# Designing a minibinder against a helix-turn-helix transcriptional regulator

The target is a helix-turn-helix transcriptional regulator from Flavobacteriaceae.

Target sequence: MTVEDILRRMDIPFKVVKLGEAVLSRELEPKERKELDKEFEKVGFEILQDRNEKLINNIKSLIIDNVYSEEASSEKLSSVLTSRLNYDYSHITHVFTESEGQSIQKFYNAVRIERVKELLDYDDWSIAMIADNLGYSTPAYLSTSFKSATGHTPSEYRKQSGKNRKSLDSI

Starting minibinder: MATIKELRRERKQLYRQLLFYGGANIAQGARKGKLSPYLPVPKNKRQERNAAKAIDTAFEIYRVRKEIEKAEKAEQ

Co-folded model of the target and the binder:
């Protein structure tokens, strides 16, 4: 049983069918889509693009949710990802880099830097508290990483934000 | 209609959405009001879709920012 046979049986017109792809002549109703998915599963046909896109979306969501959590996290990024996604880390890393053009670690570090900027606007967050919340081993390491990424130390950034707080945080 | 608290929550969620679609560089551009230098050059269809969504998200952030400014002024 072929993909073409399935589409013809369901009375779904199509223009082109190739390996892993079908160009349909009309949109599918939700019921038709569910039935088509069932028929493809019966013949062992999977849409690999959708699976990889879901994985990448989940990686990004987990990283962002982890960094923006109000609870401090001591768990390594690799452990968070492997425990939640049911793939080994080398597979996760490979798929992410191929699709996004940057490493997971680079993305994670960038998200942490953006969170540091947000937390620096709060008067009651010390540099040490921010470092602890975001999993920097020391406040000095946070300061070095932040200066490398932004050109300013956290204290310099906070001073600048305090003088121009409306312009820095509002878009 | 929306309260300042609701608007600030929406802004925070929109920034997370912006990071999701556009990565860290576009969030910096959105804070500066200049998206073009911070947009990645798309290499595939997924990146094109994400860039379009990032741009839409940045415009929503701008709208929400203006609503917050209006609401804050009215409370003062």
């Amino acid at each position: 049983m072929t993909v073409e046979d399935i589409l013809r049986r369901m009375d779904i017109p199509f223009k082109v069918v190739k390996l892993g792809e079908a160009v349909l002549s009309r949109e599918l109703e939700p019921k038709e889509r569910k039935e088509l998915d069932k028929e493809f599963e019966k013949v062992g046909f999977e849409i690999l693009q959708d699976r990889n896109e879901k994985l990448i979306n989940n990686i990004k969501s987990l990283i962002i949710d982890n960094v923006y959590s109000e609870e401090a996290s001591s768990e390594k990024l690799s452990s968070v990802l492997t425990s939640r996604l049911n793939y080994d880390y080398s597979h996760i890393t490979h798929v992410f880099t191929e699709s996004e053009g940057q490493s997971i670690q680079k993305f994670y570090n960038a998200v942490r830097i953006e969170r540091v900027k947000e937390l620096l606007d709060y008067d009651d967050w010390s540099i040490a508290m921010i470092a602890d919340n975001l999993g920097y081993s020391t406040p000095a390491y946070l300061s070095t990483s932040f200066k490398s990424a932004t050109g300013h130390t956290p204290s310099e950034y906070r001073k600048q934000s305090g003088k121009n707080r409306k312009s820095l945080d509002s878009i | 209609m929306a309260t300042i608290k609701e608007l600030r929550r929406e802004r925070k969620q929109l920034y997370r959405q912006l990071l999701f679609y556009g990565g860290a560089n576009i969030a910096q551009g959105a804070r500066k009001g200049k998206l073009s230098p911070y947009l990645p050059v798309p290499k595939n269809k997924r990146q094109e879709r994400n860039a379009a969504k990032a741009i839409d998200t940045a415009f929503e952030i701008y709208r929400v920012r203006k609503e917050i400014e209006k609401a804050e002024k009215a409370e003062q």

Every structure and binding effect described here is computed, and none is measured.

## 1. Positions 11 and 20

We begin with p.Arg11Tyr and p.Phe20Ile, both in the binder's first helix, and this variant underperforms in silico. In the starting design, Arg11 only grazes target Asp169, while Phe20 rests against target Asn57, Lys60 and Ile64 and hydrogen-bonds to Lys60 through its backbone. The variant cannot be placed reliably. Losing the broad ring is a plausible cause, but the substitutions come together, so we cannot tell.

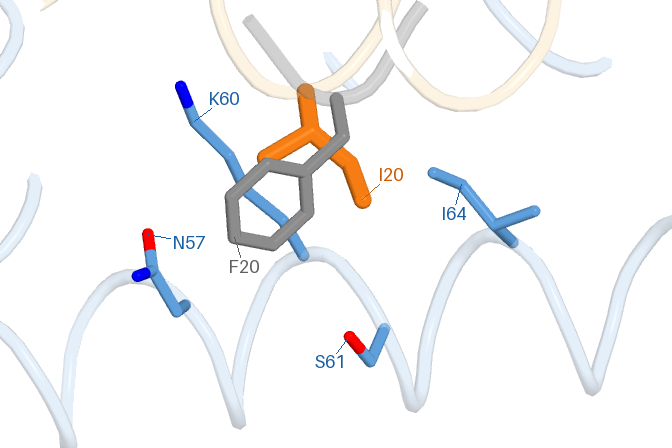
Here is p.Phe20Ile beside target Asn57, Lys60 and Ile64, with the old side chain gray, the new one orange and target residues blue. The close-ups each come from a single predicted structure, whose polar contacts are dashed; a bond that most other predictions lack is treated as absent in the text.

## 2. Position 28

Next is p.Gln28Asp, in the second helix, and predicted binding is stronger. The glutamine only brushes target Glu114 and Lys117. Aspartate forms a salt bridge with Lys117, which seems to outweigh having the negative Glu114 nearby. Binder Arg16 also gains a salt bridge to target Asp65. This variant becomes the running best.

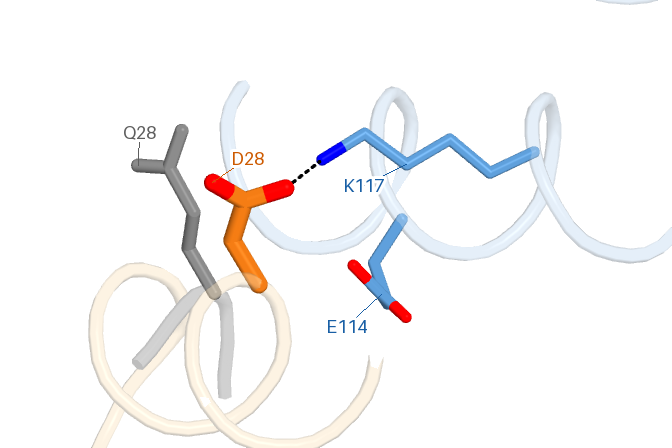
The p.Gln28Asp substitution is shown with target Glu114 and Lys117.

## 3. Positions 19 and 65

With p.Leu19Lys in the first helix and p.Arg65Asn in the third, the modelled interaction gets much weaker. Binder Leu19 nestles against target Tyr68 and Glu114, while binder Arg65 lies near the like-charged target Arg165. No dependable binding arrangement emerges for the variant. Putting a charge into a hydrophobic contact may be costly, though that substitution is not tested alone.

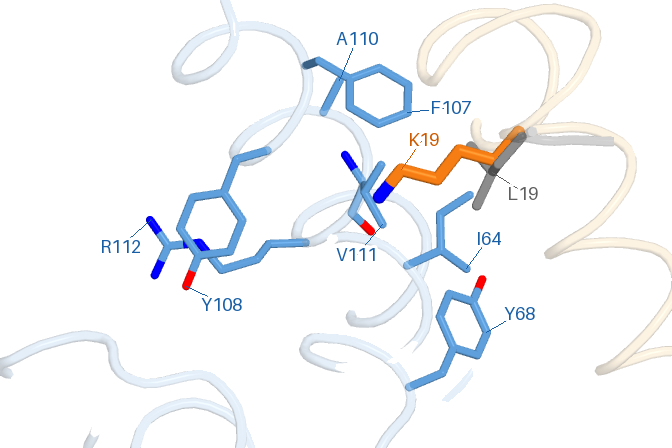
With the variant laid onto the earlier pose, p.Leu19Lys appears among target Ile64, Tyr68, Phe107 and Val111.

## 4. Position 20

On its own, p.Phe20Gly brings a large predicted loss. Glycine has no side chain to cover target Asn57, Lys60 and Ile64, and the binder's placement becomes uncertain. Its flexibility also tends to loosen helices, so we can infer that Phe20 supplies important packing and perhaps supports the local fold.

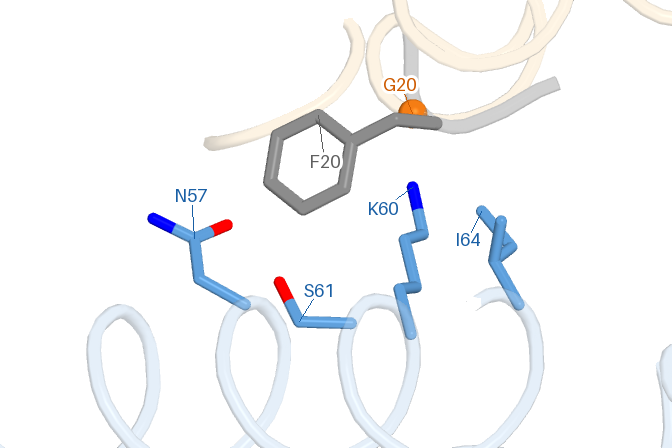
The p.Phe20Gly variant is overlaid on the earlier pose, beside target Asn57, Lys60 and Ile64.

## 5. Positions 20 and 66

Pairing p.Phe20His with p.Lys66Arg is predicted to weaken binding sharply. Lys66, in the binder's third helix, has no lasting contact with the target, so suspicion falls on position 20, although the complex is too uncertain to confirm it. Histidine keeps a ring, but a smaller, more polar one. Together with the isoleucine and glycine results, this suggests that the patch around target Ile64 prefers a large nonpolar ring.

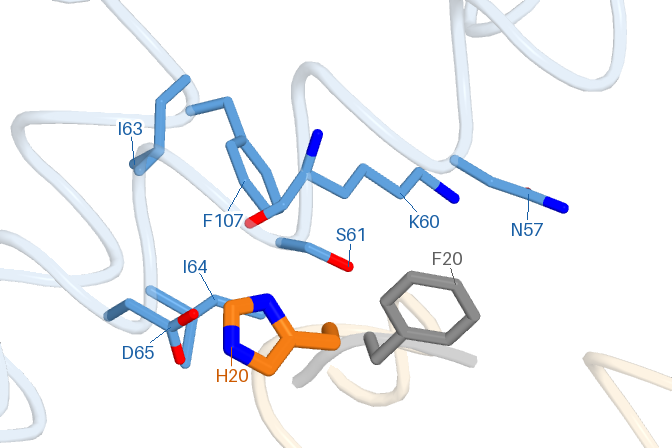
Target Lys60, Ile64 and Phe107 are drawn around p.Phe20His, with the variant set onto the earlier pose.

## 6. Position 69

The substitution p.Glu69Asp, in the third helix, leaves predicted binding about the same. The glutamate has no steady partner, and the shorter aspartate only skims target Arg165, as we might expect at the edge of an interface. A salt bridge appears between binder Arg11 and target Asp121 without a clear benefit. The running best keeps Glu69.

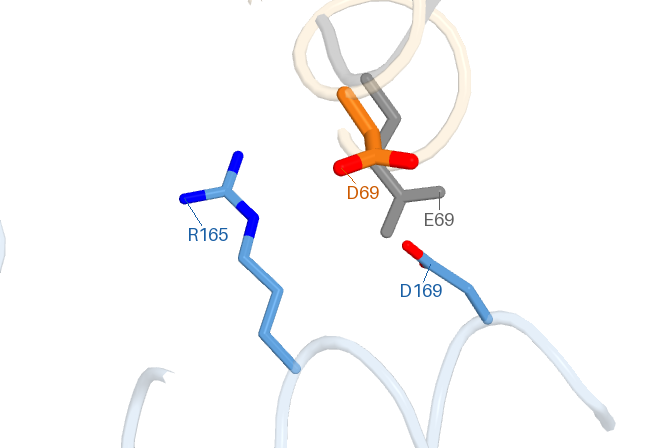
Here p.Glu69Asp is shown near target Arg165 and Asp169, with the old binder laid onto the new pose.

## 7. Positions 16 and 30

A variant carrying p.Arg16Phe and p.Ala30Gly underperforms in silico. Binder Arg16 does double duty, lying along target Ile64 and Tyr68 while pairing its charge with Asp65. Binder Ala30 makes no regular contact. The new complex is poorly defined, but phenylalanine cannot form that salt bridge, and glycine may loosen the second helix. Either could contribute.

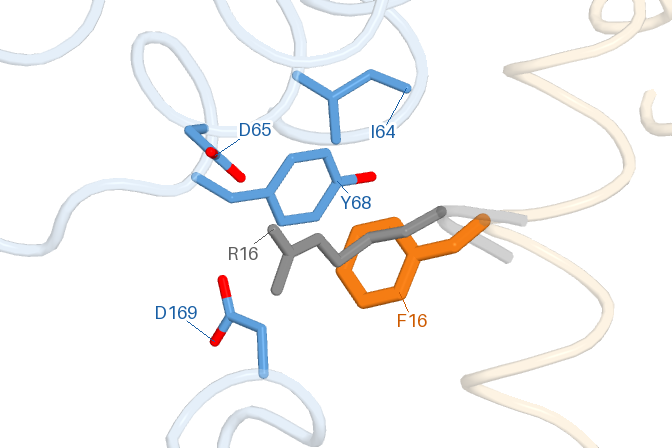
The p.Arg16Phe substitution is drawn with target Ile64, Asp65 and Tyr68.

## 8. Position 27

For p.Ala27Lys, in the second helix, the modelled interaction is essentially unchanged. Alanine sits against target Glu114, yet the lysine forms no salt bridge there. Instead the binder shifts, leaving Lys27 in faint contact with target Ala149. Binder Ala24 trades target Ala110 for Gln102 and Lys106, binder Asn44 gains a hydrogen bond to the backbone of target Ser99, and binder Lys12 leaves target Tyr68. These changes seem to cancel, and Ala27 stays.

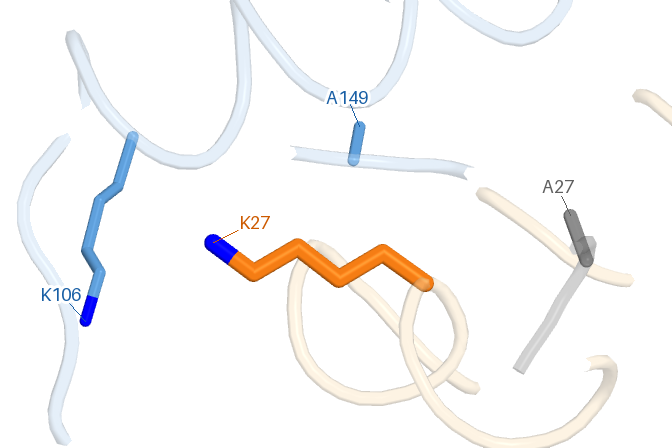
With the old binder overlaid on the new pose, p.Ala27Lys is shown alongside target Lys106 and Ala149.

## 9. Positions 45 and 46

Now take p.Lys45His and p.Arg46Asn, neighbors in the third helix: predicted binding is far weaker. Lys45 has no steady target partner. Arg46 lies against target Glu53 and Ile56, hydrogen-bonds to Ser99 and forms a salt bridge with Glu100, although it also approaches the positive Lys60. The variant finds no convincing placement. Asparagine may be too short to maintain these contacts, but the histidine could share responsibility.

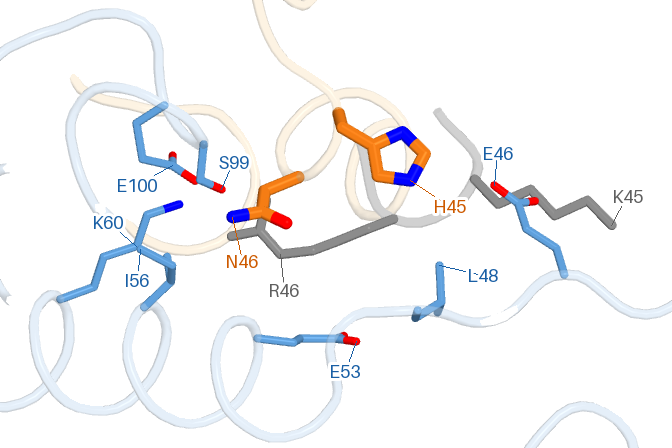
Laid onto the earlier pose, p.Arg46Asn and p.Lys45His are shown with target Glu53, Ile56, Ser99 and Glu100.

## 10. Position 46

The single substitution p.Arg46Met yields a predicted gain. Methionine keeps the contact with target Glu53 and Ile56. It gives up the bonds to Ser99 and Glu100, but also removes the positive charge near Lys60. Set beside asparagine, this suggests that reach and nonpolar surface matter more here than polar bonding. Met46 joins Asp28 in the running best.

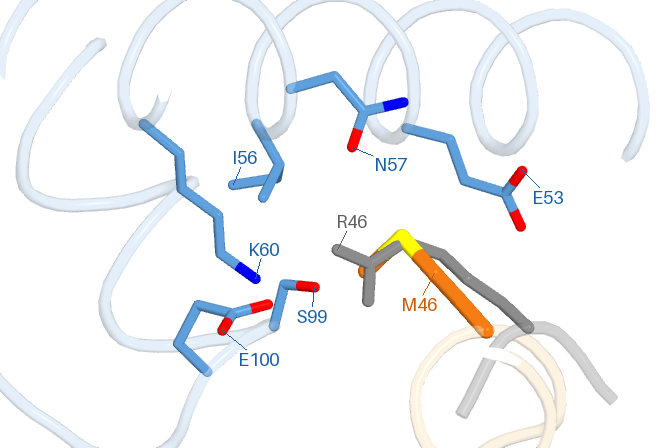
The p.Arg46Met substitution appears with target Glu53, Ile56, Lys60 and Glu100.

## 11. Positions 12 and 69

When p.Lys12Arg is combined with p.Glu69Ile, the modelled interaction gets weaker. Lys12, in the binder's first helix, leans on target Tyr68 and Glu118 and forms a salt bridge with Glu70, despite nearby Arg115. Arginine keeps only the unfavorable closeness to Arg115. Binder Ile69 removes a like-charge approach to target Asp169 but finds no partner, and binder Ala27 loses target Glu114. The lost contacts offer a likely explanation.

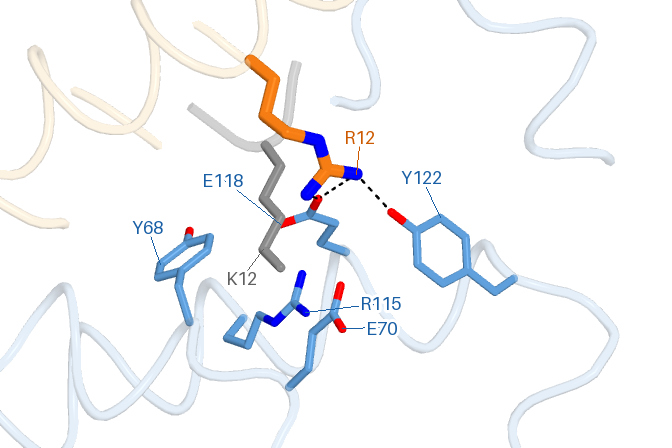
Here p.Lys12Arg is drawn with target Tyr68, Glu70, Arg115 and Glu118.

## 12. Positions 69 and 72

Together, p.Glu69Phe and p.Glu72Val, late in the third helix, are predicted to weaken binding. Phe69 reaches target Leu168 and Ile171, but Val72 forfeits the glutamate's salt bridge to target Arg165. The binder also moves, so its Lys12 leaves target Tyr68, Glu70 and Arg115 and hydrogen-bonds to Tyr122. New hydrophobic contact with the target's tail apparently fails to cover the losses.

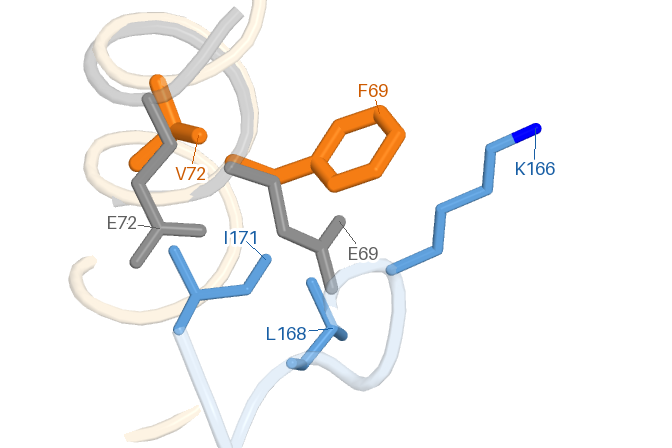
The p.Glu69Phe and p.Glu72Val substitutions are shown near target Leu168 and Ile171, with the old binder laid onto the new pose.

## 13. Position 9

The p.Arg9Lys variant, altered in the first helix, underperforms in silico. Neither side chain holds a contact with the target. The binder shifts, and its Glu69 is no longer close to target Asp169, which should, if anything, help. The contacts do not explain this result.

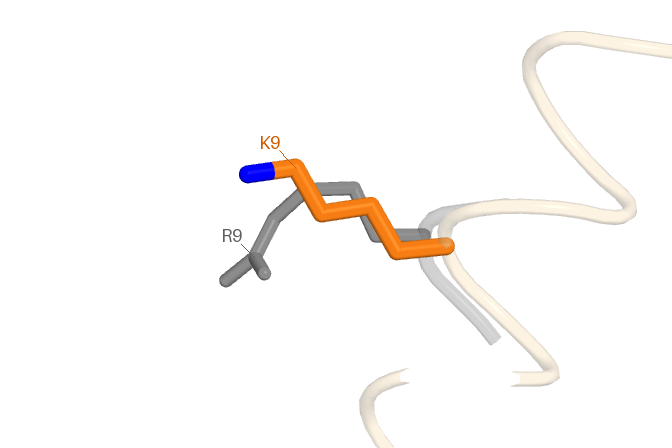
This view shows p.Arg9Lys, with no target residue close enough to draw.

## 14. Positions 31 and 72

From p.Arg31Leu and p.Glu72Asp comes a large predicted loss. Arg31, in the binder's second helix, forms a salt bridge with target Glu114 and rests on Lys117 despite their like charges. Binder Glu72 pairs with target Arg165. We have no trustworthy structure for the variant, but leucine removes the charge at position 31, and aspartate shortens the reach at 72. Their effects cannot be separated here.

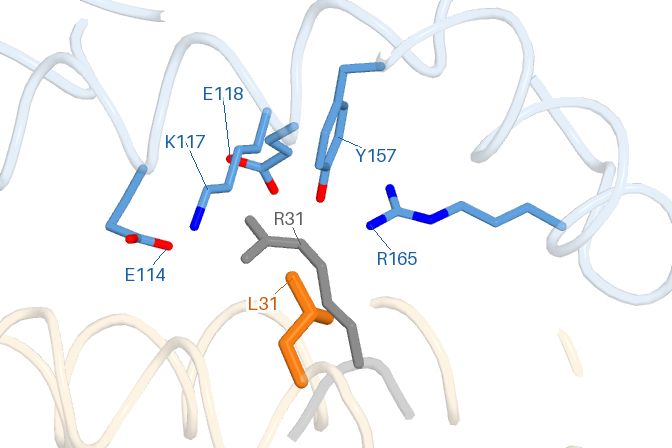
The p.Arg31Leu substitution is shown with target Glu114, Lys117 and Glu118.

## 15. Position 12

With p.Lys12Glu, predicted binding is much weaker. The glutamate still touches target Glu118, but now sets one negative charge against another. The lysine's contacts with target Tyr68 and Glu70 disappear, and binder Leu19 loses target Ile64. Repulsion probably adds to the cost of leaving Tyr68, a contact that the arginine variant also lacks.

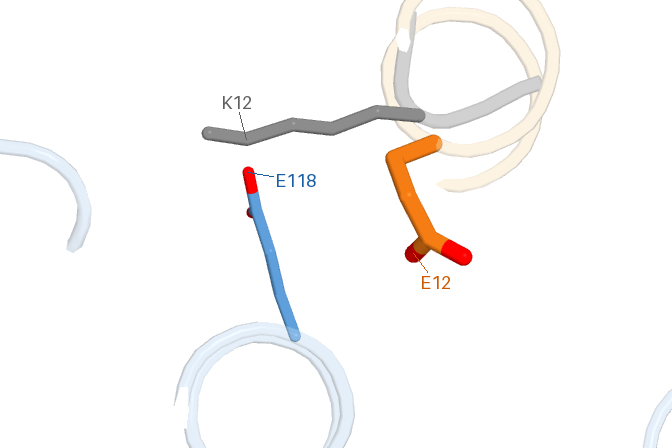
With the old binder placed on the new pose, p.Lys12Glu is drawn beside target Glu118.

## 16. Positions 16 and 62

The variant with p.Arg16Lys and p.Tyr62Leu outperforms the running best in silico by a wide margin. Lys16 preserves the arginine's contacts with target Ile64, Tyr68 and Asp65. Leu62, in the third helix, gives up the tyrosine's contact with target Leu168. Binder Asp28 and Glu69 no longer crowd target Glu114 and Asp169, respectively, while binder Leu19 loses target Ile64.

Reduced repulsion may help, but the contacts do not readily explain so large an effect, and neither substitution can claim it alone. Both are carried forward.

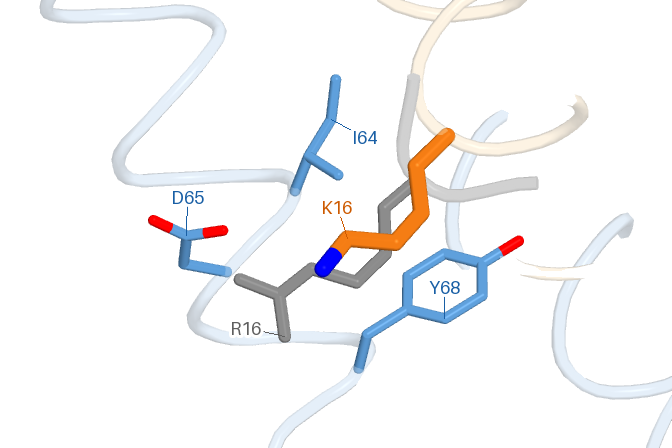
Here p.Arg16Lys appears with target Ile64, Asp65 and Tyr68.

## 17. Positions 12 and 15

With p.Lys12Val and p.Tyr15Phe, both in the first helix, the modelled interaction gets stronger. Valine keeps the contact with target Tyr68 and Glu118 without placing a positive charge near Arg115. Phe15, like the tyrosine, only lightly meets target Tyr68 and Glu114. Binder Arg11 gains salt bridges to target Glu118 and Asp121, and binder Arg31 also reaches Glu118.

An uncharged residue at position 12 may leave Glu118 freer to pair with those arginines, though Phe15 could contribute too. Both substitutions enter the running best.

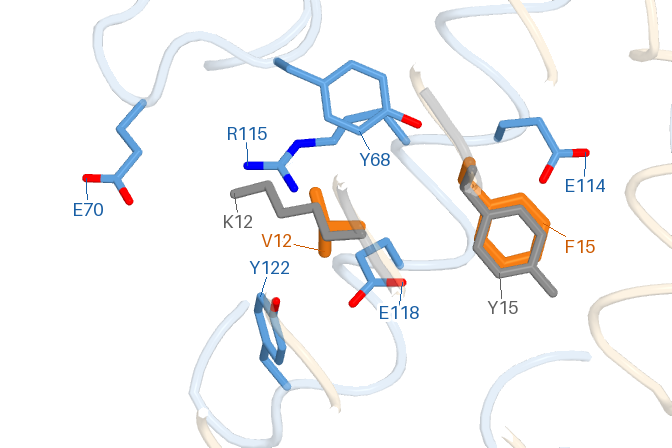
The p.Lys12Val and p.Tyr15Phe substitutions are drawn with target Tyr68, Glu114, Arg115 and Glu118.

## 18. Position 31

By itself, p.Arg31Asn is predicted to weaken binding greatly. The arginine bridges target Glu114 and Glu118 and lies against Lys117, whereas asparagine only brushes Glu114 and Lys117. The binder shifts, separating its Arg11 from target Glu118, its Lys16 from target Asp65 and its Asn44 from target Ser99. As the leucine variant also suggests, a long, positive side chain seems to anchor this region. Arg31 stays.

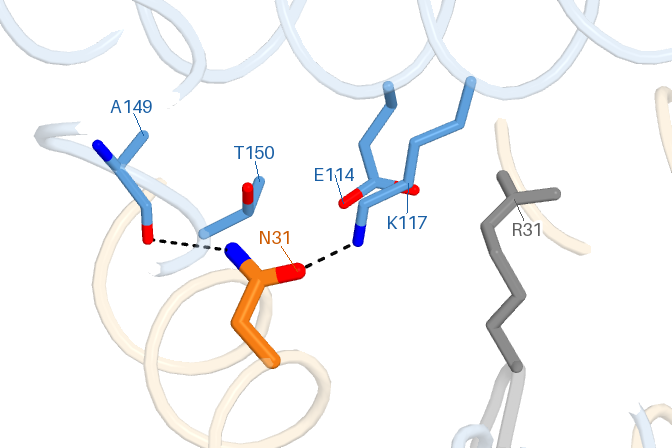
With the old binder laid onto the new pose, p.Arg31Asn is shown near target Glu114 and Lys117.

## What this target wants from a binder

The best design overall is variant 17, which carries p.Lys12Val, p.Tyr15Phe, p.Arg16Lys, p.Gln28Asp, p.Arg46Met and p.Tyr62Leu. Its predicted binding is far stronger than that of the starting design, and its interface is modelled with confidence.

Final minibinder: MATIKELRRERVQLFKQLLFYGGANIADGARKGKLSPYLPVPKNKMQERNAAKAIDTAFEILRVRKEIEKAEKAEQ

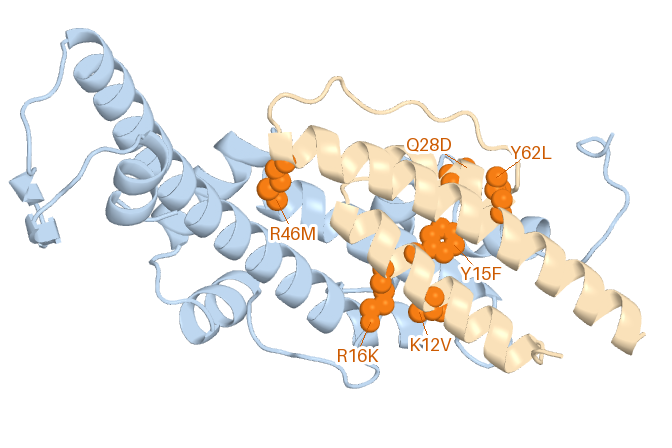
The whole final complex shows the target in pale blue, the binder in pale orange and side chains that differ from the start as orange spheres.

The predictions favor a first helix that covers the target's hydrophobic surface. That means a large nonpolar ring at binder position 20 against target Asn57, Lys60 and Ile64, and leucine at 19 against target Tyr68, Val111 and Glu114. Position 12 does well with a compact, uncharged residue on target Tyr68, and position 16 with a long, positive one that follows target Ile64 and Tyr68 and reaches Asp65. The evidence for Val12, Lys16 and Leu19 comes partly or wholly from paired substitutions.

Around this core, they favor matched charges. Binder Arg31 pairs with target Glu114 and Glu118, and binder Asp28 with target Lys117. Binder Arg8 and Arg11 engage target Asp121, with Arg11 also reaching Glu118. At the other end of the interface, binder position 46 suits a long nonpolar side chain against target Glu53 and Ile56. Nearby, binder Asn44 and Gln47 hydrogen-bond to the target backbone around Ser99, and binder Arg49 pairs with target Glu53, though none of these is varied.

The predictions argue against shrinking Phe20, removing the charge and reach of Arg31, or putting an acid at binder position 12 beside target Glu118. More tentatively, they discourage a charge at binder position 19, a short polar residue at 46, and giving up established contacts to reach the target's tail.